Editing a minibinder against a YolD-like family protein

The target was a YolD-like family protein from Bacillales.

Target sequence: MTINPGDFSIAASQEFWMKGLLERLEVECRDMEYRGKPESTVAQCTAMMKDIYRSFQTGCRISMHTWDPFGAEELSGIVRIMNVKPLQIKLELNDGTFKWVWMANIVDTFT

Starting binder sequence: MTAKDLIQMTKEMAQKGIAISKEAGDKKIEKLMKEGLKILEEYVKNYEEKYGFDYSKTFILKIALLYFIFKAVYEKIKAKLNQ

The two are predicted to dock like this:
Amino acid sequence: MTINPGDFSIAASQEFWMKGLLERLEVECRDMEYRGKPESTVAQCTAMMKDIYRSFQTGCRISMHTWDPFGAEELSGIVRIMNVKPLQIKLELNDGTFKWVWMANIVDTFT
Amino acid sequence: MTAKDLIQMTKEMAQKGIAISKEAGDKKIEKLMKEGLKILEEYVKNYEEKYGFDYSKTFILKIALLYFIFKAVYEKIKAKLNQ
Repeated sequence: MTINPGDFSIAASQEFWMKGLLERLEVECRDMEYRGKPESTVAQCTAMMKDIYRSFQTGCRISMHTWDPFGAEELSGIVRIMNVKPLQIKLELNDGTFKWVWMANIVDTFT
Repeated sequence: MTAKDLIQMTKEMAQKGIAISKEAGDKKIEKLMKEGLKILEEYVKNYEEKYGFDYSKTFILKIALLYFIFKAVYEKIKAKLNQ
């Protein structure tokens, strides 16, 4: 399921997104996902989520480093979509193209 | 900060959202915040029953996401109440 934040009616968009997220989390309570041990501290994960959510909510730019077994990247853009299952975001890159990023592969964020 | 700290912070933010929505008379949001708190508690309970206190990065990120969603809803209602 995907909820598109580009429809920035602030209250209505957040309510719609929250409802969709809550429905997915209810489903996940039955089929818990476990994806490796954290490579980041809880504080680091919280700080990354703060930056990601702010970009999603306000359309401000965010930069991040990602890593997976096939390589590392530095990405910059705006978080346009947040999915909970799978847990990933869709970035609108500076050139206007889009890229899906697994949130677990994000090493850090900066603005 | 620990994962348990984050879980507690998220529960508290949901409770604040419930209280401010009730004060504002916004029954739709009050119901959603109550549902959010119930789902958070269920999700944490089910995760801990299956995996104990071995909190994965994905789990931590999902709790943090709920925290910021609850916080954003709380702040929005608080701002409307001050109009």

All structures and binding effects here were computed, and none was measured in an experiment.

Step 1 made the binder edits K28A, A64H and L65F, which were predicted to leave a far poorer binder than the starting design. Binder K28 had formed a salt bridge with target E15, which alanine cannot do. On the binder's third helix, A64 had rested on target M49, and L65 among target W17, L21, M49, Y53 and M82. The two new rings may have crowded that patch, but the variant could not be placed reliably on the target. The start remained the working design.

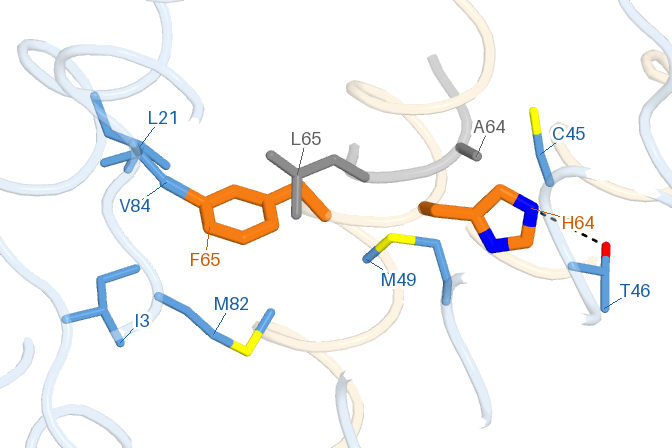
Binder edits L65F and A64H near target L21, M49 and M82, with old side chains gray, new ones orange and target residues blue. These views use one predicted model apiece and draw its polar contacts as dashes; the text follows the consensus of the predictions, so the two can differ.

In step 2, the E42F, L61V and K76N variant had a much weaker predicted hold on the target. Binder L61 had sat among target C45, M49, L87 and M103, whereas E42 only grazed target C29 and K76 lay against target A11. Shortening the leucine was a plausible cause, though no dependable model of the new complex emerged. The edits were dropped.

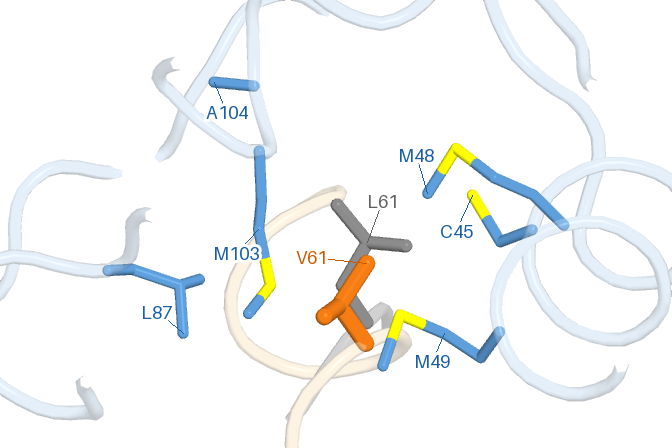
Binder edit L61V among target C45, M49, L87 and M103.

Step 3, I60M alone, was predicted to bind worse than the working design and was discarded. Binder I60, early in the third helix, had touched target P38, V42 and C45. Methionine is also hydrophobic, so its extra length or flexibility may have suited the spot poorly. Its own contacts could not be established.

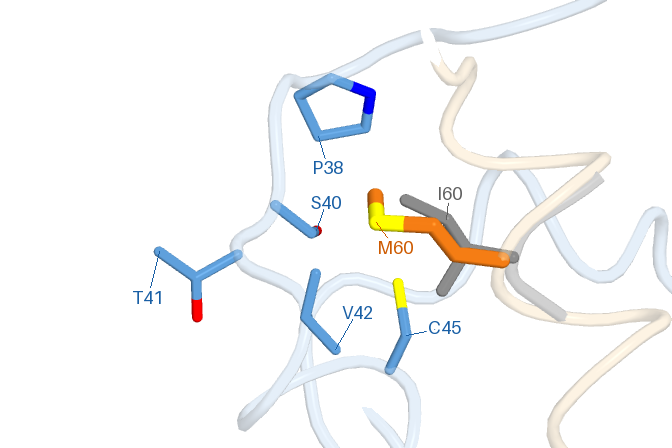
Binder edit I60M beside target P38, V42 and C45.

With L32V, I39F and F70I in step 4, affinity was expected to stay about the same. Binder positions 32 and 70 lost their steady contacts with target K19 and M18, respectively. Where I39 had reached target L22, L25 and E26, phenylalanine kept only L22. The salt bridge from binder K28 went too, as did the contacts of binder Y47 and Y51 with target M32 and Y34. Losing so much without a clear cost suggested that these contacts, mostly from the second helix, were secondary. The working design stayed as it was.

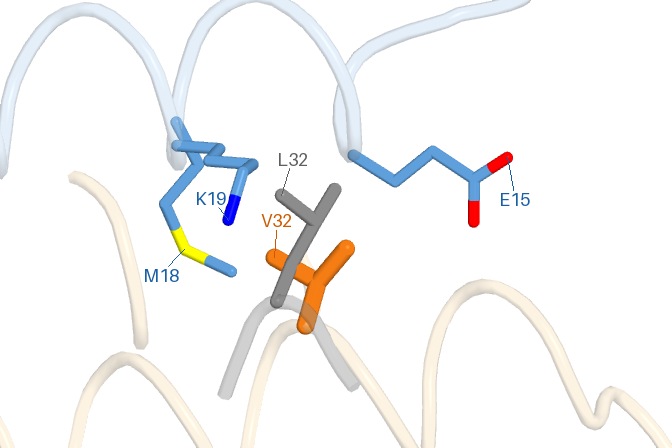
Binder edit L32V near target E15, M18 and K19.

When step 5 made Y55M, K57R and F68W, predicted recognition of the target deteriorated. Binder Y55, in a loop, had hardly met the target, but K57 had hydrogen-bonded to the backbone of target A104 and I106, and F68 had covered target T46, M49, K50 and Y53. Arginine keeps the charge and tryptophan the aromatic character, so their larger shapes may have been the trouble. The binding arrangement was uncertain, and nothing was kept.

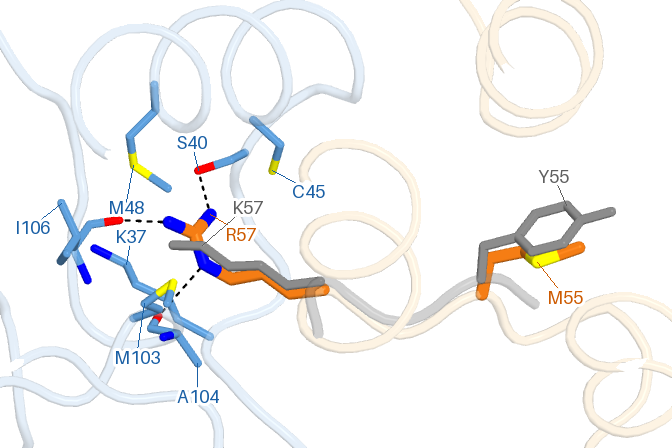
Binder edits K57R and Y55M with target K37, S40, A104 and I106.

Step 6 combined L6A, D54F and K57V, and was predicted to give a much poorer binder than the working design. Binder L6, in the first helix, had touched target V42, and loop residue D54 had hydrogen-bonded to target Y34. No trustworthy complex was obtained, but phenylalanine and valine side chains cannot replace the hydrogen bonds of binder D54 and K57, which may explain the loss. The set was dropped.

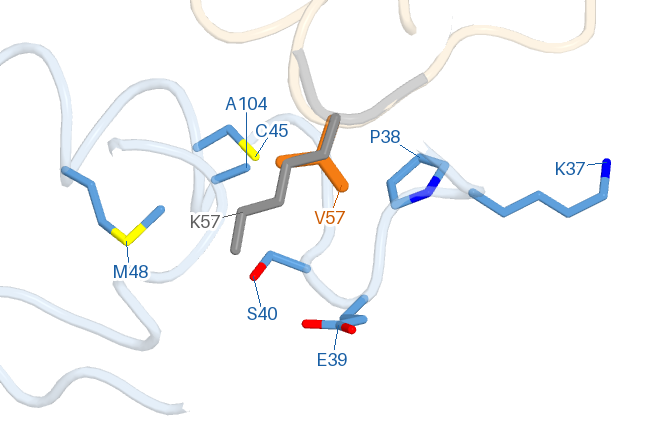
Binder edit K57V, overlaid on the earlier design's pose, near target P38, C45 and A104.

In step 7, the A64V, A72V and K76I variant held the target more weakly in the prediction and was set aside. These third-helix positions had faced target M49, Y53 and A11, respectively. The new side chains are all hydrophobic and branch close to the backbone, which can make a snug fit on a helix awkward. With the variant's placement unresolved, that remained a guess.

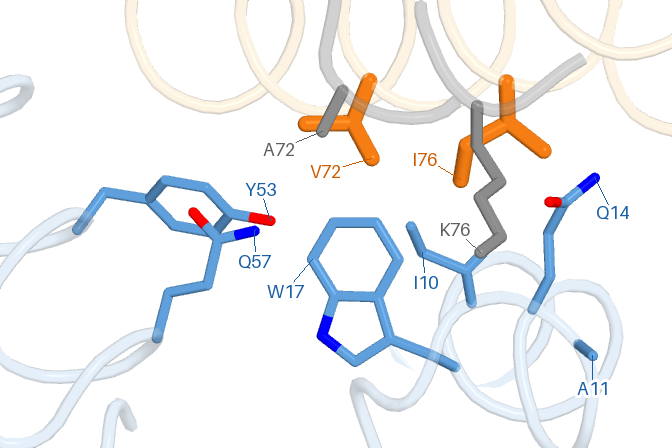
Binder edits A72V and K76I near target A11, Q14 and Y53.

Versus the working design, step 8's L6F, K57Y and A72I were computed to bind far worse. Larger side chains replaced those facing target V42 and Y53, and tyrosine replaced the lysine that had reached the target backbone at A104 and I106. Either crowding or lost hydrogen bonds could have mattered, and there was no reliable structure to tell them apart. None was carried forward.

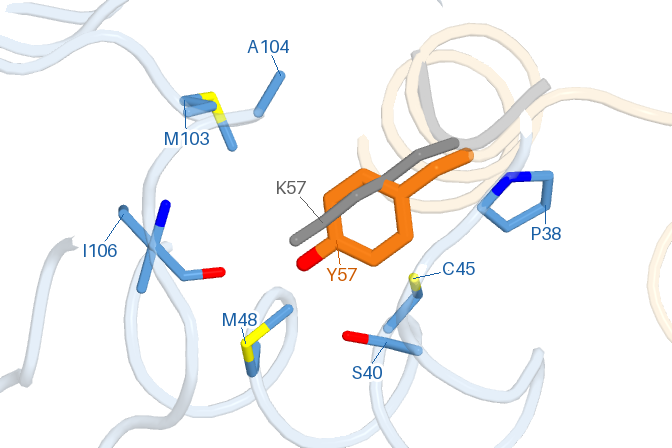
Binder edit K57Y, superimposed on the earlier design's pose, with target C45, A104 and I106.

With I39V, K57E and L61G in step 9, affinity was expected to fall sharply. The new contacts could not be assigned. Glutamate at binder position 57, however, cannot donate hydrogen bonds to backbone carbonyls as lysine can. Glycine at 61 removes a well-packed side chain and tends to destabilize helices, while valine at 39 offers less surface to target L22 and L25. These edits were also dropped.

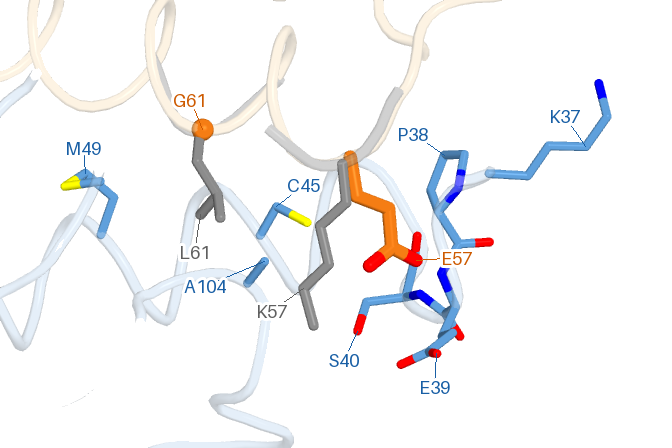
Binder edits K57E and L61G, laid over the earlier design's pose, near target C45, M49 and A104.

When step 10 made L61V by itself, predicted recognition deteriorated severely, so the leucine stayed. This isolated one edit from step 2 and showed that it was enough for a large loss. The bound arrangement was again uncertain, but valine probably could not reach as far into the hydrophobic pocket of target C45, M49, L87 and M103.

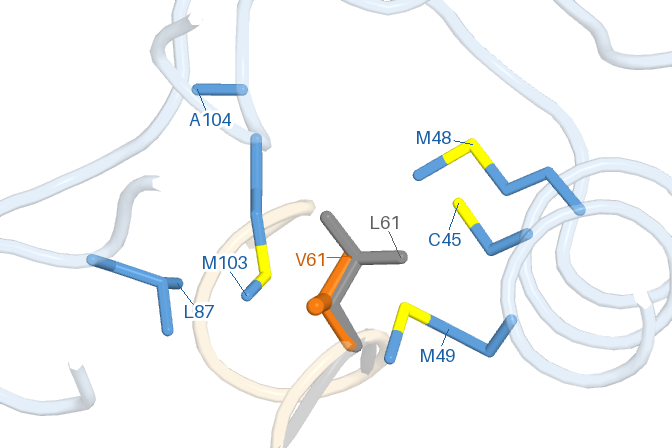
Binder edit L61V facing target C45, M49, L87 and M103.

Step 11, A64E alone, was predicted to leave a far poorer binder and was not kept. Binder A64 had set its methyl group against target M49. Glutamate is larger and costly to bury without a partner for its charge. No firm structure was available, but limited room would also fit the losses in the variants with histidine and valine here.

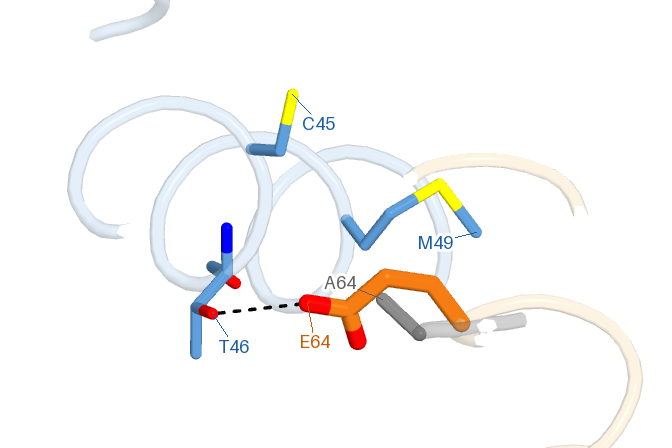
Binder edit A64E beside target C45, T46 and M49.

In step 12, the Y51H, I60E and L65I variant had a much weaker modelled hold on the target. Binder Y51 had leaned on target Y34, I60 on target P38, V42 and C45, and L65 on the patch around target M49. A charge at the nonpolar position 60 site was a reasonable suspect, as was altered branching at 65, but the complex was too uncertain to decide. The start was still the working design.

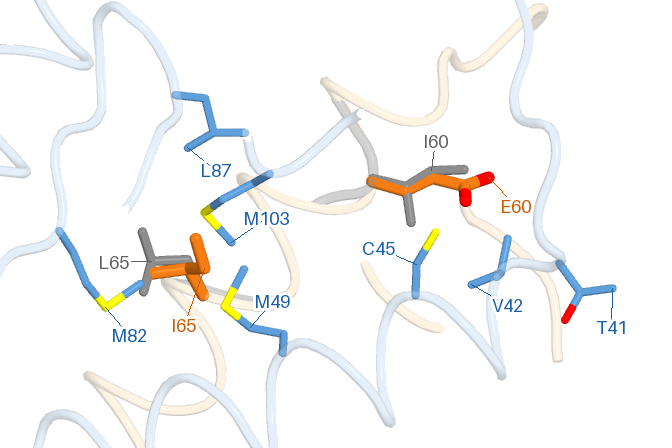
Binder edits L65I and I60E, overlaid on the earlier design's pose, near target V42, C45, M49 and M82.

Step 13, I69M, was predicted to bind better than the working design. Binder I69, in the third helix, had contacted target W17, M18, L21 and Y53, and methionine exchanged L21 for L22 while keeping the rest. Its flexible, unbranched chain may have settled more easily among these large side chains. Elsewhere, binder Y43 gained contact with target L25, and binder K57 with target S40. The gain came even though binder I29 left target E15, binder K62 lost its salt bridge to target E33, and binder E42 drew near the like-charged target E26. I69M joined the working design.

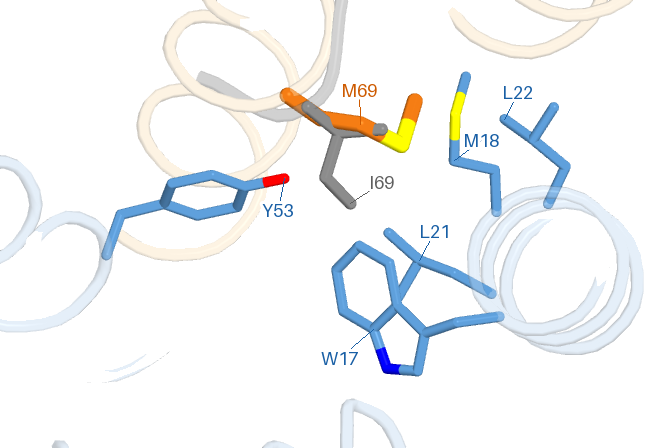
Binder edit I69M among target W17, M18, L21, L22 and Y53.

With L66F in step 14, affinity was expected to decrease from that of the new working design. Both leucine and phenylalanine at this third-helix position touched target L25, so the direct contact did not explain the result. The recently gained contacts of binder Y43 and K57 disappeared, as did the close approach of the two glutamates, hinting that the ring had shifted its surroundings. Leucine was retained.

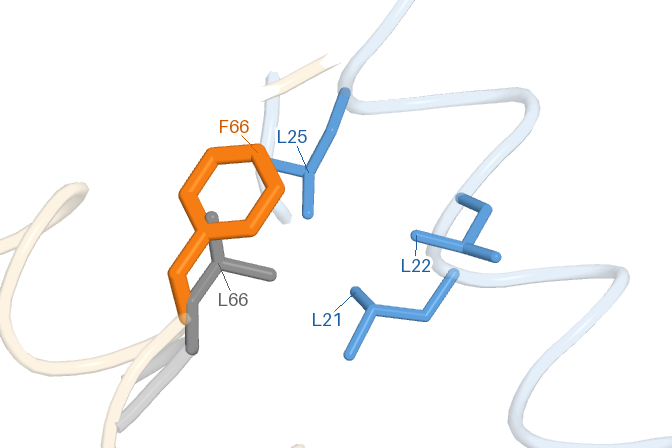
Binder edit L66F next to target L21, L22 and L25.

When step 15 made E42M, A64L and K80D, predicted recognition deteriorated greatly. Binder M42 traded the like-charge pairing with target E26 for contact with target C29, and position 80 lost its contact with target S9. Binder L64 reached target C45 and T46 as well as M49, but its neighbours shifted. Binder K57 lost a hydrogen bond to target S40, binder L65 swapped target Y53 for V84, and binder F68 left target T46. The leucine may have wedged the helix out of position, in keeping with the other enlargements of A64. All three edits were discarded.

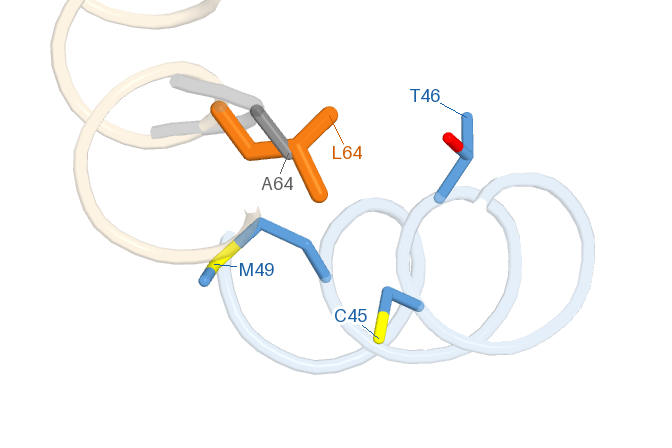
Binder edit A64L against target C45, T46 and M49.

Step 16 brought I60V, L65Y and A72D, which were predicted to make a far better binder than the working design. Binder V60 kept the contacts with target V42 and C45. Binder Y65 kept target L21, M49, Y53 and M82 and added W17, which the leucine no longer reached. Binder A72 had by now only brushed target Y53 and Q57, whereas aspartate lay against Y53 and hydrogen-bonded to both it and target Q14. Binder Y43 and Y47 also picked up target V27, and binder E42 was no longer close to target E26.

A fuller fit at 65 and polar pairing at 72 were both plausible causes, but no edit was tested alone. The result did show that a ring could fit at 65, pointing suspicion in step 1 toward A64H. All three edits joined I69M in the working design.

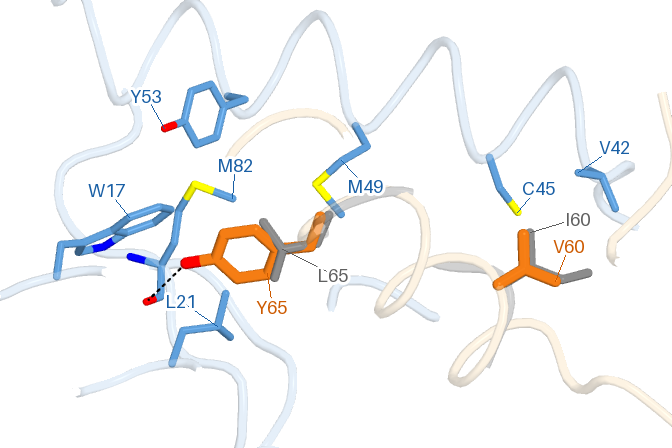
Binder edits L65Y and I60V with target W17, L21, V42, C45, M49 and Y53.

In step 17, the K28R, Y51V and T58F variant had a far weaker predicted hold than the working design. Binder R28 preserved the salt bridge with target E15. Binder Y51 had lain against target V27 and R30 and hydrogen-bonded to the backbone of target E28 and R30, whereas valine merely skimmed target Y34. Binder position 58 switched from target E28 to R35 and A104, and binder Y43 lost target E26 and V27. A loosened grip on this target loop was the likely cause, and the edits were not kept.

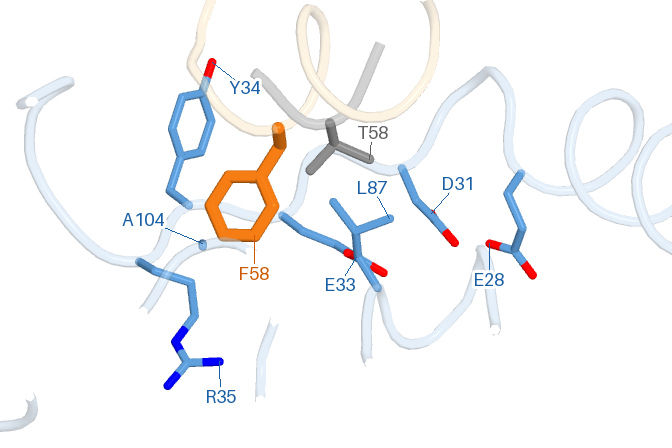
Binder edit T58F near target E28, R35 and A104.

The best design overall came from step 16. It carried I60V, L65Y, I69M and A72D and was predicted to bind far better than the start.

Final binder sequence: MTAKDLIQMTKEMAQKGIAISKEAGDKKIEKLMKEGLKILEEYVKNYEEKYGFDYSKTFVLKIAYLYFMFKDVYEKIKAKLNQ

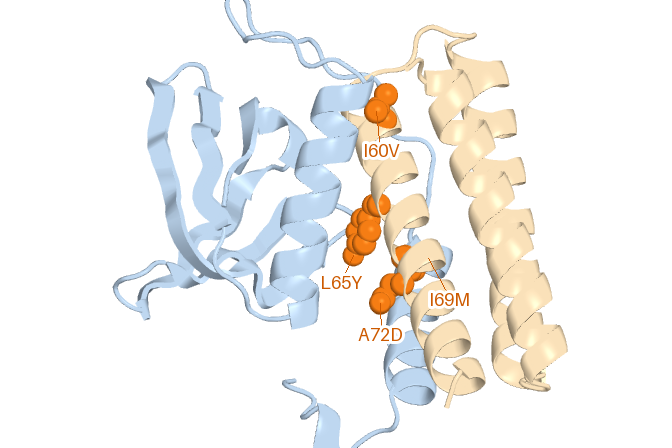
The whole final complex, with the target pale blue, the binder pale orange and the side chains changed from the start as orange spheres.

For this target, the predictions favored a closely fitted hydrophobic face on the binder's third helix. Single edits gave the clearest evidence: leucine over valine at 61 in the pocket by target L87 and M103, methionine over isoleucine at 69 by target W17 and M18, and leucine over phenylalanine at 66 by target L25. Position 64, opposite target M49, did best as alanine, and position 60 suited a compact branched residue, isoleucine or valine. The best design also set aromatic Y65 and F68 against target M49 and Y53, though neither position was varied alone.

Around that face, the predictions favored polar groups with specific partners: binder K57 at the target backbone of A104 and I106, binder D72 at target Q14 and Y53, and binder Y51 along the target loop from V27 to R30. These preferences rested on combined edits and were less certain. Binder positions 32, 39 and 70 tolerated the one set of hydrophobic swaps tried. The changes to avoid, as predicted, were shortening L61, enlarging A64 or L66, lengthening or charging position 60, and replacing K57 or Y51.